User: The target is a nitroreductase family deazaflavin-dependent oxidoreductase from Actinomycetes.

Target sequence: MIAIHRRTGDRVAGMDLLYLTTVGARTGRERVSPMARFADGDGAWLVVASNNGSDKHPAWYHNLRAHPDQLSFEVGGKRVPARAEELAGAEREAAMQRITASQPRFGQYVRKTARTLPVIRLTAR

Starting binder: DERYRLLKILMQLIDDGNPSDVEEIREILKRLGLGHIKAEDALKNPPQYVFEILDYMQSMDED

A model of the two together, with the target as the first chain:
Amino acid sequence: MIAIHRRTGDRVAGMDLLYLTTVGARTGRERVSPMARFADGDGAWLVVASNNGSDKHPAWYHNLRAHPDQLSFEVGGKRVPARAEELAGAEREAAMQRITASQPRFGQYVRKTARTLPVIRLTAR
Amino acid sequence: DERYRLLKILMQLIDDGNPSDVEEIREILKRLGLGHIKAEDALKNPPQYVFEILDYMQSMDED
Repeated sequence: MIAIHRRTGDRVAGMDLLYLTTVGARTGRERVSPMARFADGDGAWLVVASNNGSDKHPAWYHNLRAHPDQLSFEVGGKRVPARAEELAGAEREAAMQRITASQPRFGQYVRKTARTLPVIRLTAR
Repeated sequence: DERYRLLKILMQLIDDGNPSDVEEIREILKRLGLGHIKAEDALKNPPQYVFEILDYMQSMDED
């Protein structure tokens, strides 16, 4: 074990990360996906199904939709069972505006695709 | 699980920014299938390369 094991690897280069565990829609196996996280108050986190600006949703989004009762996320080395809510309408737009202001790369993803990028609110259940 | 553990270690080493970790970073990148990313570049410009690493790892989740 290397000396840095007591750190969680969830902050790098000024970006906060979240590790989302979903159950594979096709395989039924657990999949862990790293992603940027954004605070949404009251212990909630926002994540974006950006898939690097691809025209396809990332696999974790499909897994989340297929098995919404089997989610967990890890922040600060602590993995907790989770609930997911997909934001819609004006709420989604406001969230994307804040996210893009914080991390301009997400604006690049938006410009790369005609797909509306889902924004997911994650909370501990 | 080994991929996830290695990724967390990689992120921490890049955030620490110590040049003495370059060989460990290189080895982890190779084991994650990211040998095309130079460890030295990740240390010099962490924001760009962290996003590239995250994008690549997410694209592999379908396998």

Every structure and binding outcome here comes from computation, not experiment.

What happens with K to A at position 8 and E to V at position 24 of the binder?

Expert: This design is far inferior by the score, so the start remains the working design. In the binder's first helix, K8 lies against target Y19 and forms a salt bridge with target E74, while E24 in the second helix touches target I2. The edited binder cannot be placed reliably. Losing the salt bridge may matter, but the two edits cannot be judged separately.

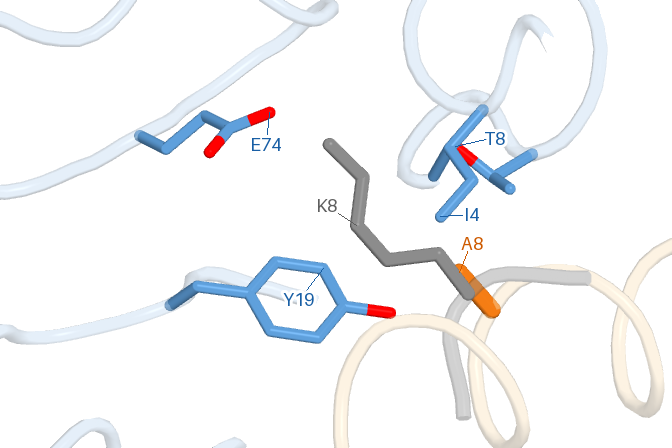
K to A at position 8, with the old side chain gray, the new one orange and target residues, including Y19 and E74, blue. These views use one predicted model apiece and draw its polar contacts as dashes; some don't hold up in repeat predictions, and the text doesn't count them.

User: What about V to W at position 50?

Expert: By the score it is far inferior, and the edit is dropped. V50, in the binder's fourth helix, nestles against target V12 and M15. With tryptophan there is no dependable predicted arrangement, which suggests that this hydrophobic spot lacks room for so large a ring.

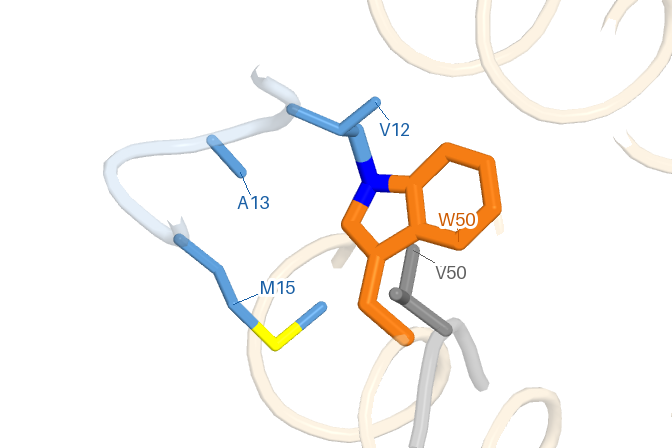
V to W at position 50, beside target V12, A13 and M15.

User: And E to M at position 62?

Expert: The score is about level, so the working design stays. In the binder's tail, E62 only grazes target R26 and A59, and methionine likewise grazes R31 and A59. The salt bridge from binder D55 to target R105 disappears without an evident net cost.

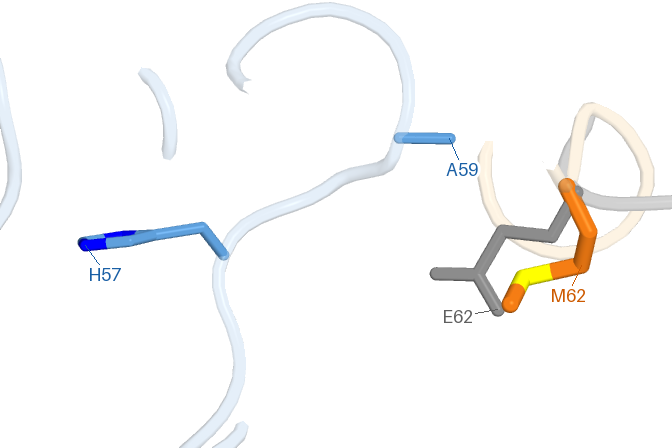
E to M at position 62, near target H57 and A59.

User: How do D to Y at position 15 and D to E at position 61 fare together?

Expert: The pair is far inferior by the score, and neither is kept. Binder D15, in the first helix, touches target V12 and hydrogen-bonds to the backbone of A13. Binder D61, in the tail, hydrogen-bonds to target S33. The new complex is too uncertain to show which edit does the damage.

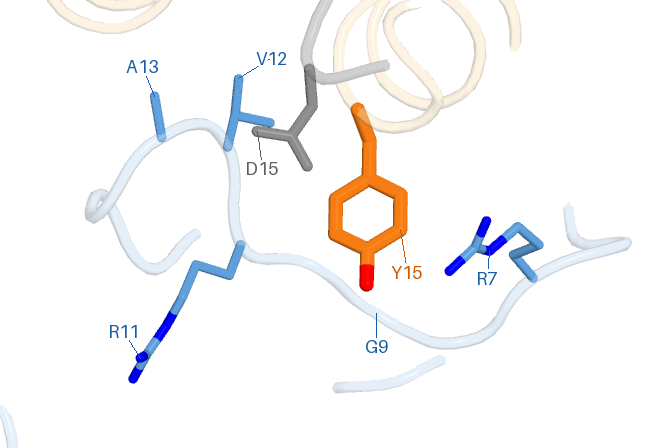
D to Y at position 15, with target R7, R11, V12 and A13.

User: What does D to L at position 15 do alone?

Expert: It gives a design that is inferior by the score, so aspartate stays. Again the binder has no reliable placement. Leucine's side chain cannot hydrogen-bond to the backbone of target A13, and tyrosine has a very different reach, so both results fit a preference for a short polar group here.

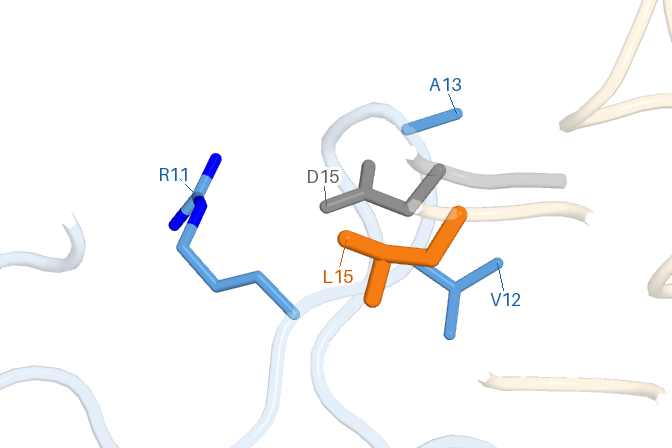
D to L at position 15, next to target R11, V12 and A13.

User: What about M to F at position 11?

Expert: This one is superior by the score and becomes the working design. From the first helix, phenylalanine meets target V12 and L17, just as methionine does. Its broad, rigid ring plausibly covers that hydrophobic patch more fully. The gain comes even though binder I14 loses contact with target V12, and binder L54 with target L17.

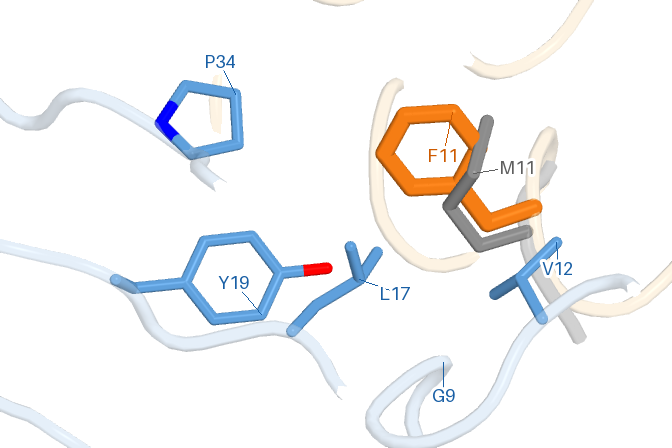
M to F at position 11, among target V12, L17, Y19 and P34.

User: And Q to H at position 48?

Expert: The score hardly moves, and glutamine is retained. Either side chain at this fourth-helix position only brushes target R105, so there seems to be little to gain or lose.

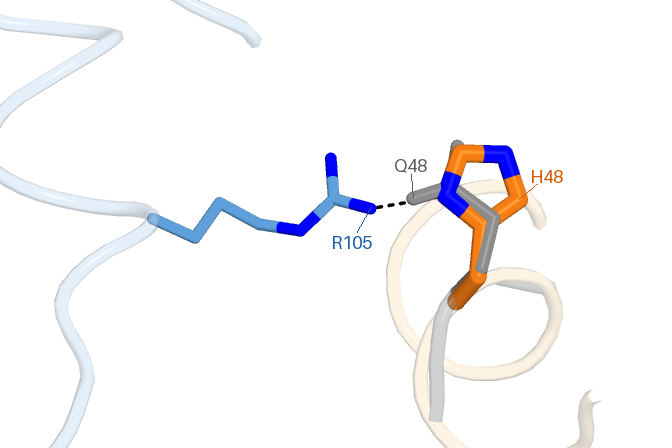
Q to H at position 48, alongside target R105.

User: How does D to E at position 61 do by itself?

Expert: It roughly ties with the working design and is not adopted. Both acids hydrogen-bond to target S33. Binder E62 gains a backbone hydrogen bond with target R31, while binder R3 loses its bond to the backbone of target V32. This tolerance points to tyrosine 15 as the likelier problem in the earlier pair, although that design lacks F11.

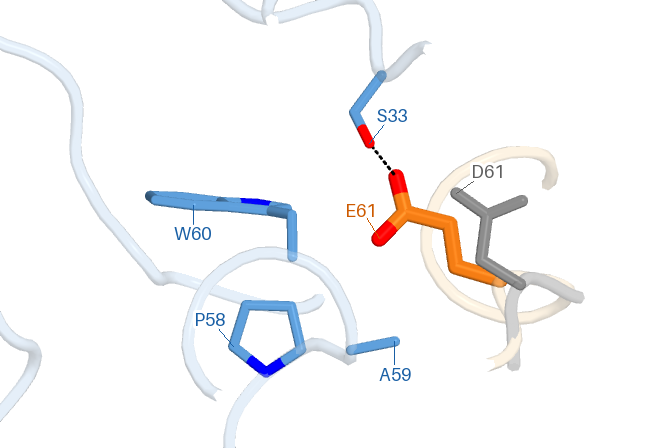
D to E at position 61, near target S33, A59 and W60.

User: What follows from D to N at position 55?

Expert: The design is comparable by the score, so D55 stays. In the fourth helix, aspartate rests against target N52 and hydrogen-bonds to Y109. Asparagine keeps both contacts and adds a hydrogen bond to N52. Elsewhere, gains such as a salt bridge from binder K8 to target D10 accompany lost hydrogen bonds at binder R3 and D63. The charge at 55 appears dispensable in this setting.

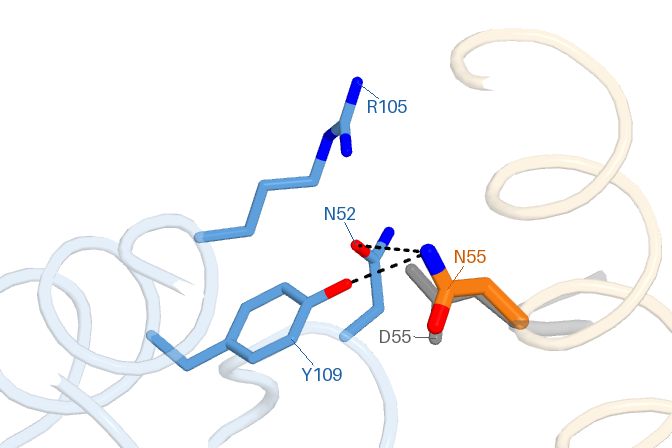
D to N at position 55, with target N52, R105 and Y109.

User: What about K to A at position 8 with L to D at position 54?

Expert: The result is far inferior by the score and is set aside. In the working design, K8 contacts target Y19 and E74, and L54 in the fourth helix leans on target P34. No trustworthy complex emerges after the edits. Burying a charge by proline is probably costly, but the K8 edit also appears in another poor design, so either could be responsible.

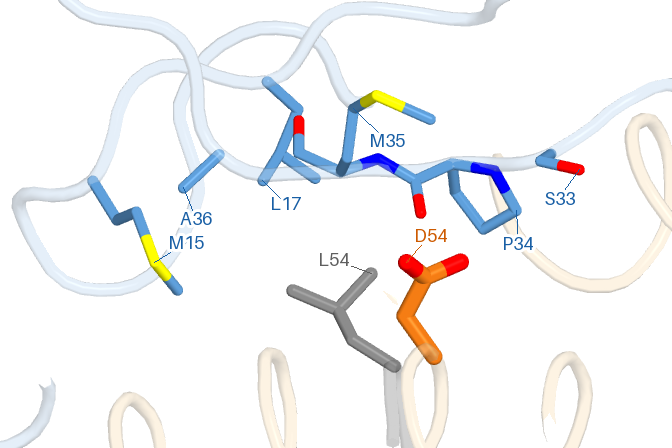
L to D at position 54, overlaid on the earlier design's pose, amid target M15, L17, P34 and M35.

User: And L to I at position 54?

Expert: Isoleucine is superior by the score and joins F11 in the working design. It keeps leucine's contact with target P34, while binder F11 now also reaches target Y19 and P34. Branching closer to the backbone may let the hydrophobic surfaces settle together better. Binder R3 also comes near the like-charged target R31, which does not cancel the gain.

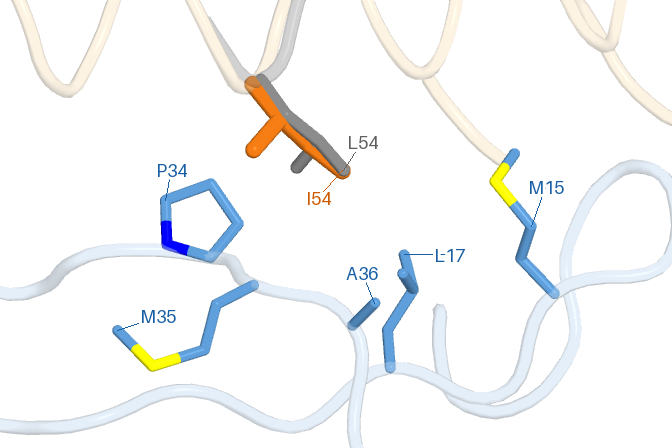
L to I at position 54, surrounded by target M15, L17, P34 and M35.

User: How about E to R at position 62?

Expert: By the score this is inferior, and glutamate remains. Both residues only skim target R31 and A59, but binder D63 loses its backbone hydrogen bonds with target R26 and T27, even as binder M57 gains contact with target P34. Since neutral methionine is tolerated earlier, the likely trouble is a positive charge near the target's arginines.

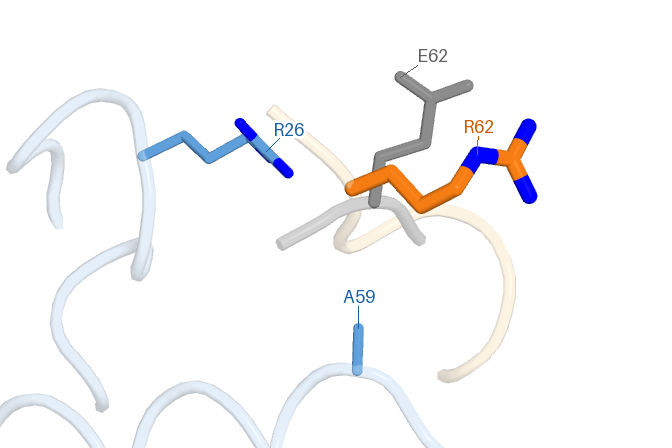
E to R at position 62, close to target R26 and A59.

User: What happens with D to K at position 16 and S to E at position 59?

Expert: Together they are superior by the score, and both enter the working design. Position 16, in the first helix, has no consistent target contact before or after. In the fourth helix, E59 keeps serine's backbone hydrogen bond to target N51, lies along N51 and N52, and hydrogen-bonds to N52. Binder I54 gains contact with target M35, and binder D55 with target Y109. Binder Q58 trades hydrogen bonds to target P34 and W60 for one to the N51 backbone. The contacts suggest E59 matters more, but no design isolates it.

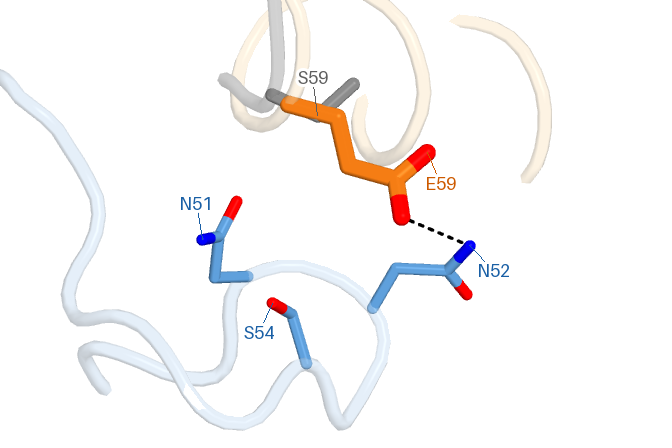
S to E at position 59, beside target N51, N52 and S54.

User: And R to Q at position 3?

Expert: That design is far inferior by the score, so arginine stays. Despite their like charges, R3 in the first helix lies against target R31, and it hydrogen-bonds to the backbone of target V32. Glutamine scarcely reaches V32. Binder D61 gains a bond to target S33, but binder D55, Q58 and E59 lose contacts with target Y109 or N51. Arginine's reach may help seat the whole binder.

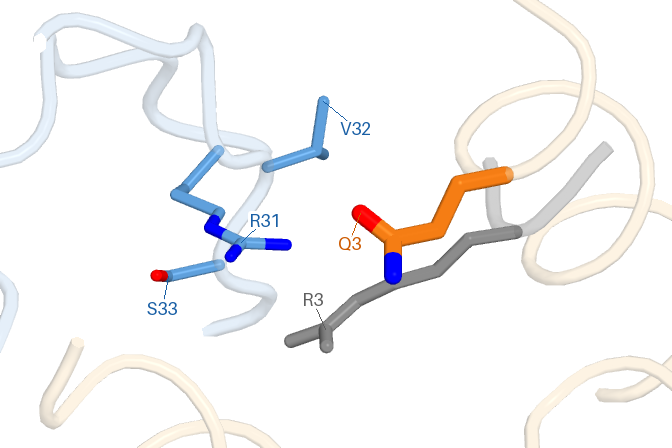
R to Q at position 3, by target R31, V32 and S33.

User: What does D to N at position 61 do?

Expert: It is inferior by the score and is not carried forward. In the current working design, D61 forms a salt bridge with target R31. Asparagine still touches R31 and hydrogen-bonds to target S33 and the V32 backbone, but the bridge is gone. Binder Q58 regains its earlier bonds, while binder R3, F11 and I54 lose contacts with target V32, P34 and M35, respectively. Given the earlier tolerance of glutamate, negative charge seems useful here.

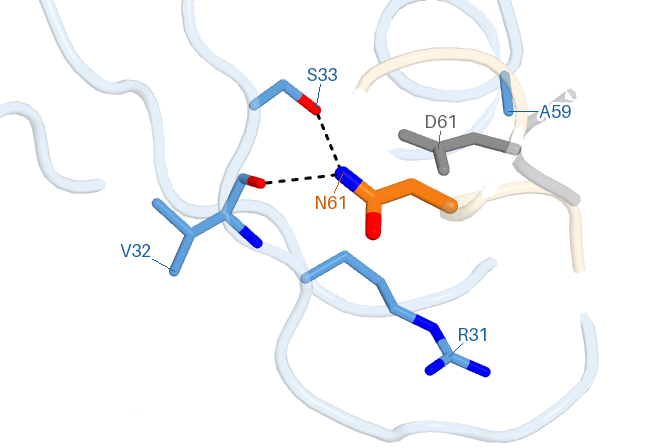
D to N at position 61, with target R31, V32, S33 and A59.

User: What about D to S at position 1 together with D to N at position 61?

Expert: The combination is inferior by the score, leaving the working design unchanged. At the binder's tip, D1 has only a glancing contact with target V32, and serine has no lasting one. N61 again gives up the salt bridge to target R31, with the same losses at binder R3, F11 and I54. That edit probably explains the decline, which serine does not rescue.

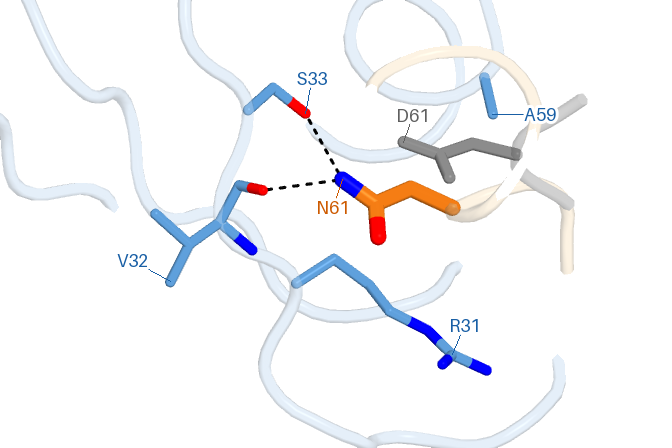
D to N at position 61 in the paired design, near target R31, V32 and S33.

User: Which design is best overall, and what does this target want from a binder?

Expert: The best carries M to F at position 11, D to K at position 16, L to I at position 54 and S to E at position 59. It is far superior to the start by the score, and its interface is predicted with confidence.

Final binder: DERYRLLKILFQLIDKGNPSDVEEIREILKRLGLGHIKAEDALKNPPQYVFEIIDYMQEMDED

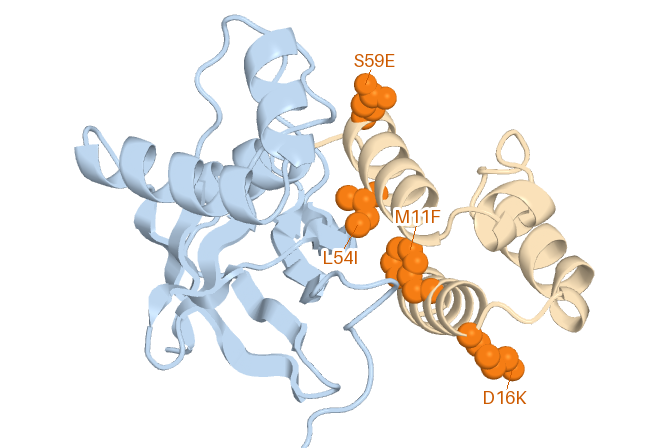
The whole final complex, with the target pale blue, the binder pale orange and side chains that differ from the start as orange spheres.

The predictions favor a closely fitted hydrophobic center built from the binder's first and fourth helices. That means an aromatic ring at 11 against target V12, L17, Y19 and P34, isoleucine at 54 against target P34 and M35, and a compact valine at 50 by target V12 and M15. Binder Y4, L7 and F51 also line the interface, though no edit tests them.

Around that center, they favor arginine at 3 and aspartate at 15 to bond with the target's backbone, an acid or amide at 55 for target Y109, and an acid at 61 near target R31. Lysine at 8, facing target D10 and E74, and glutamate at 59, along target N51 and N52, also look useful, though that evidence comes from paired edits.

For predicted binding, the things to avoid are a bulky ring at 50, leucine or probably tyrosine at 15, glutamine at 3, a neutral amide at 61, positive charge at 62 and, less certainly, a charge at 54.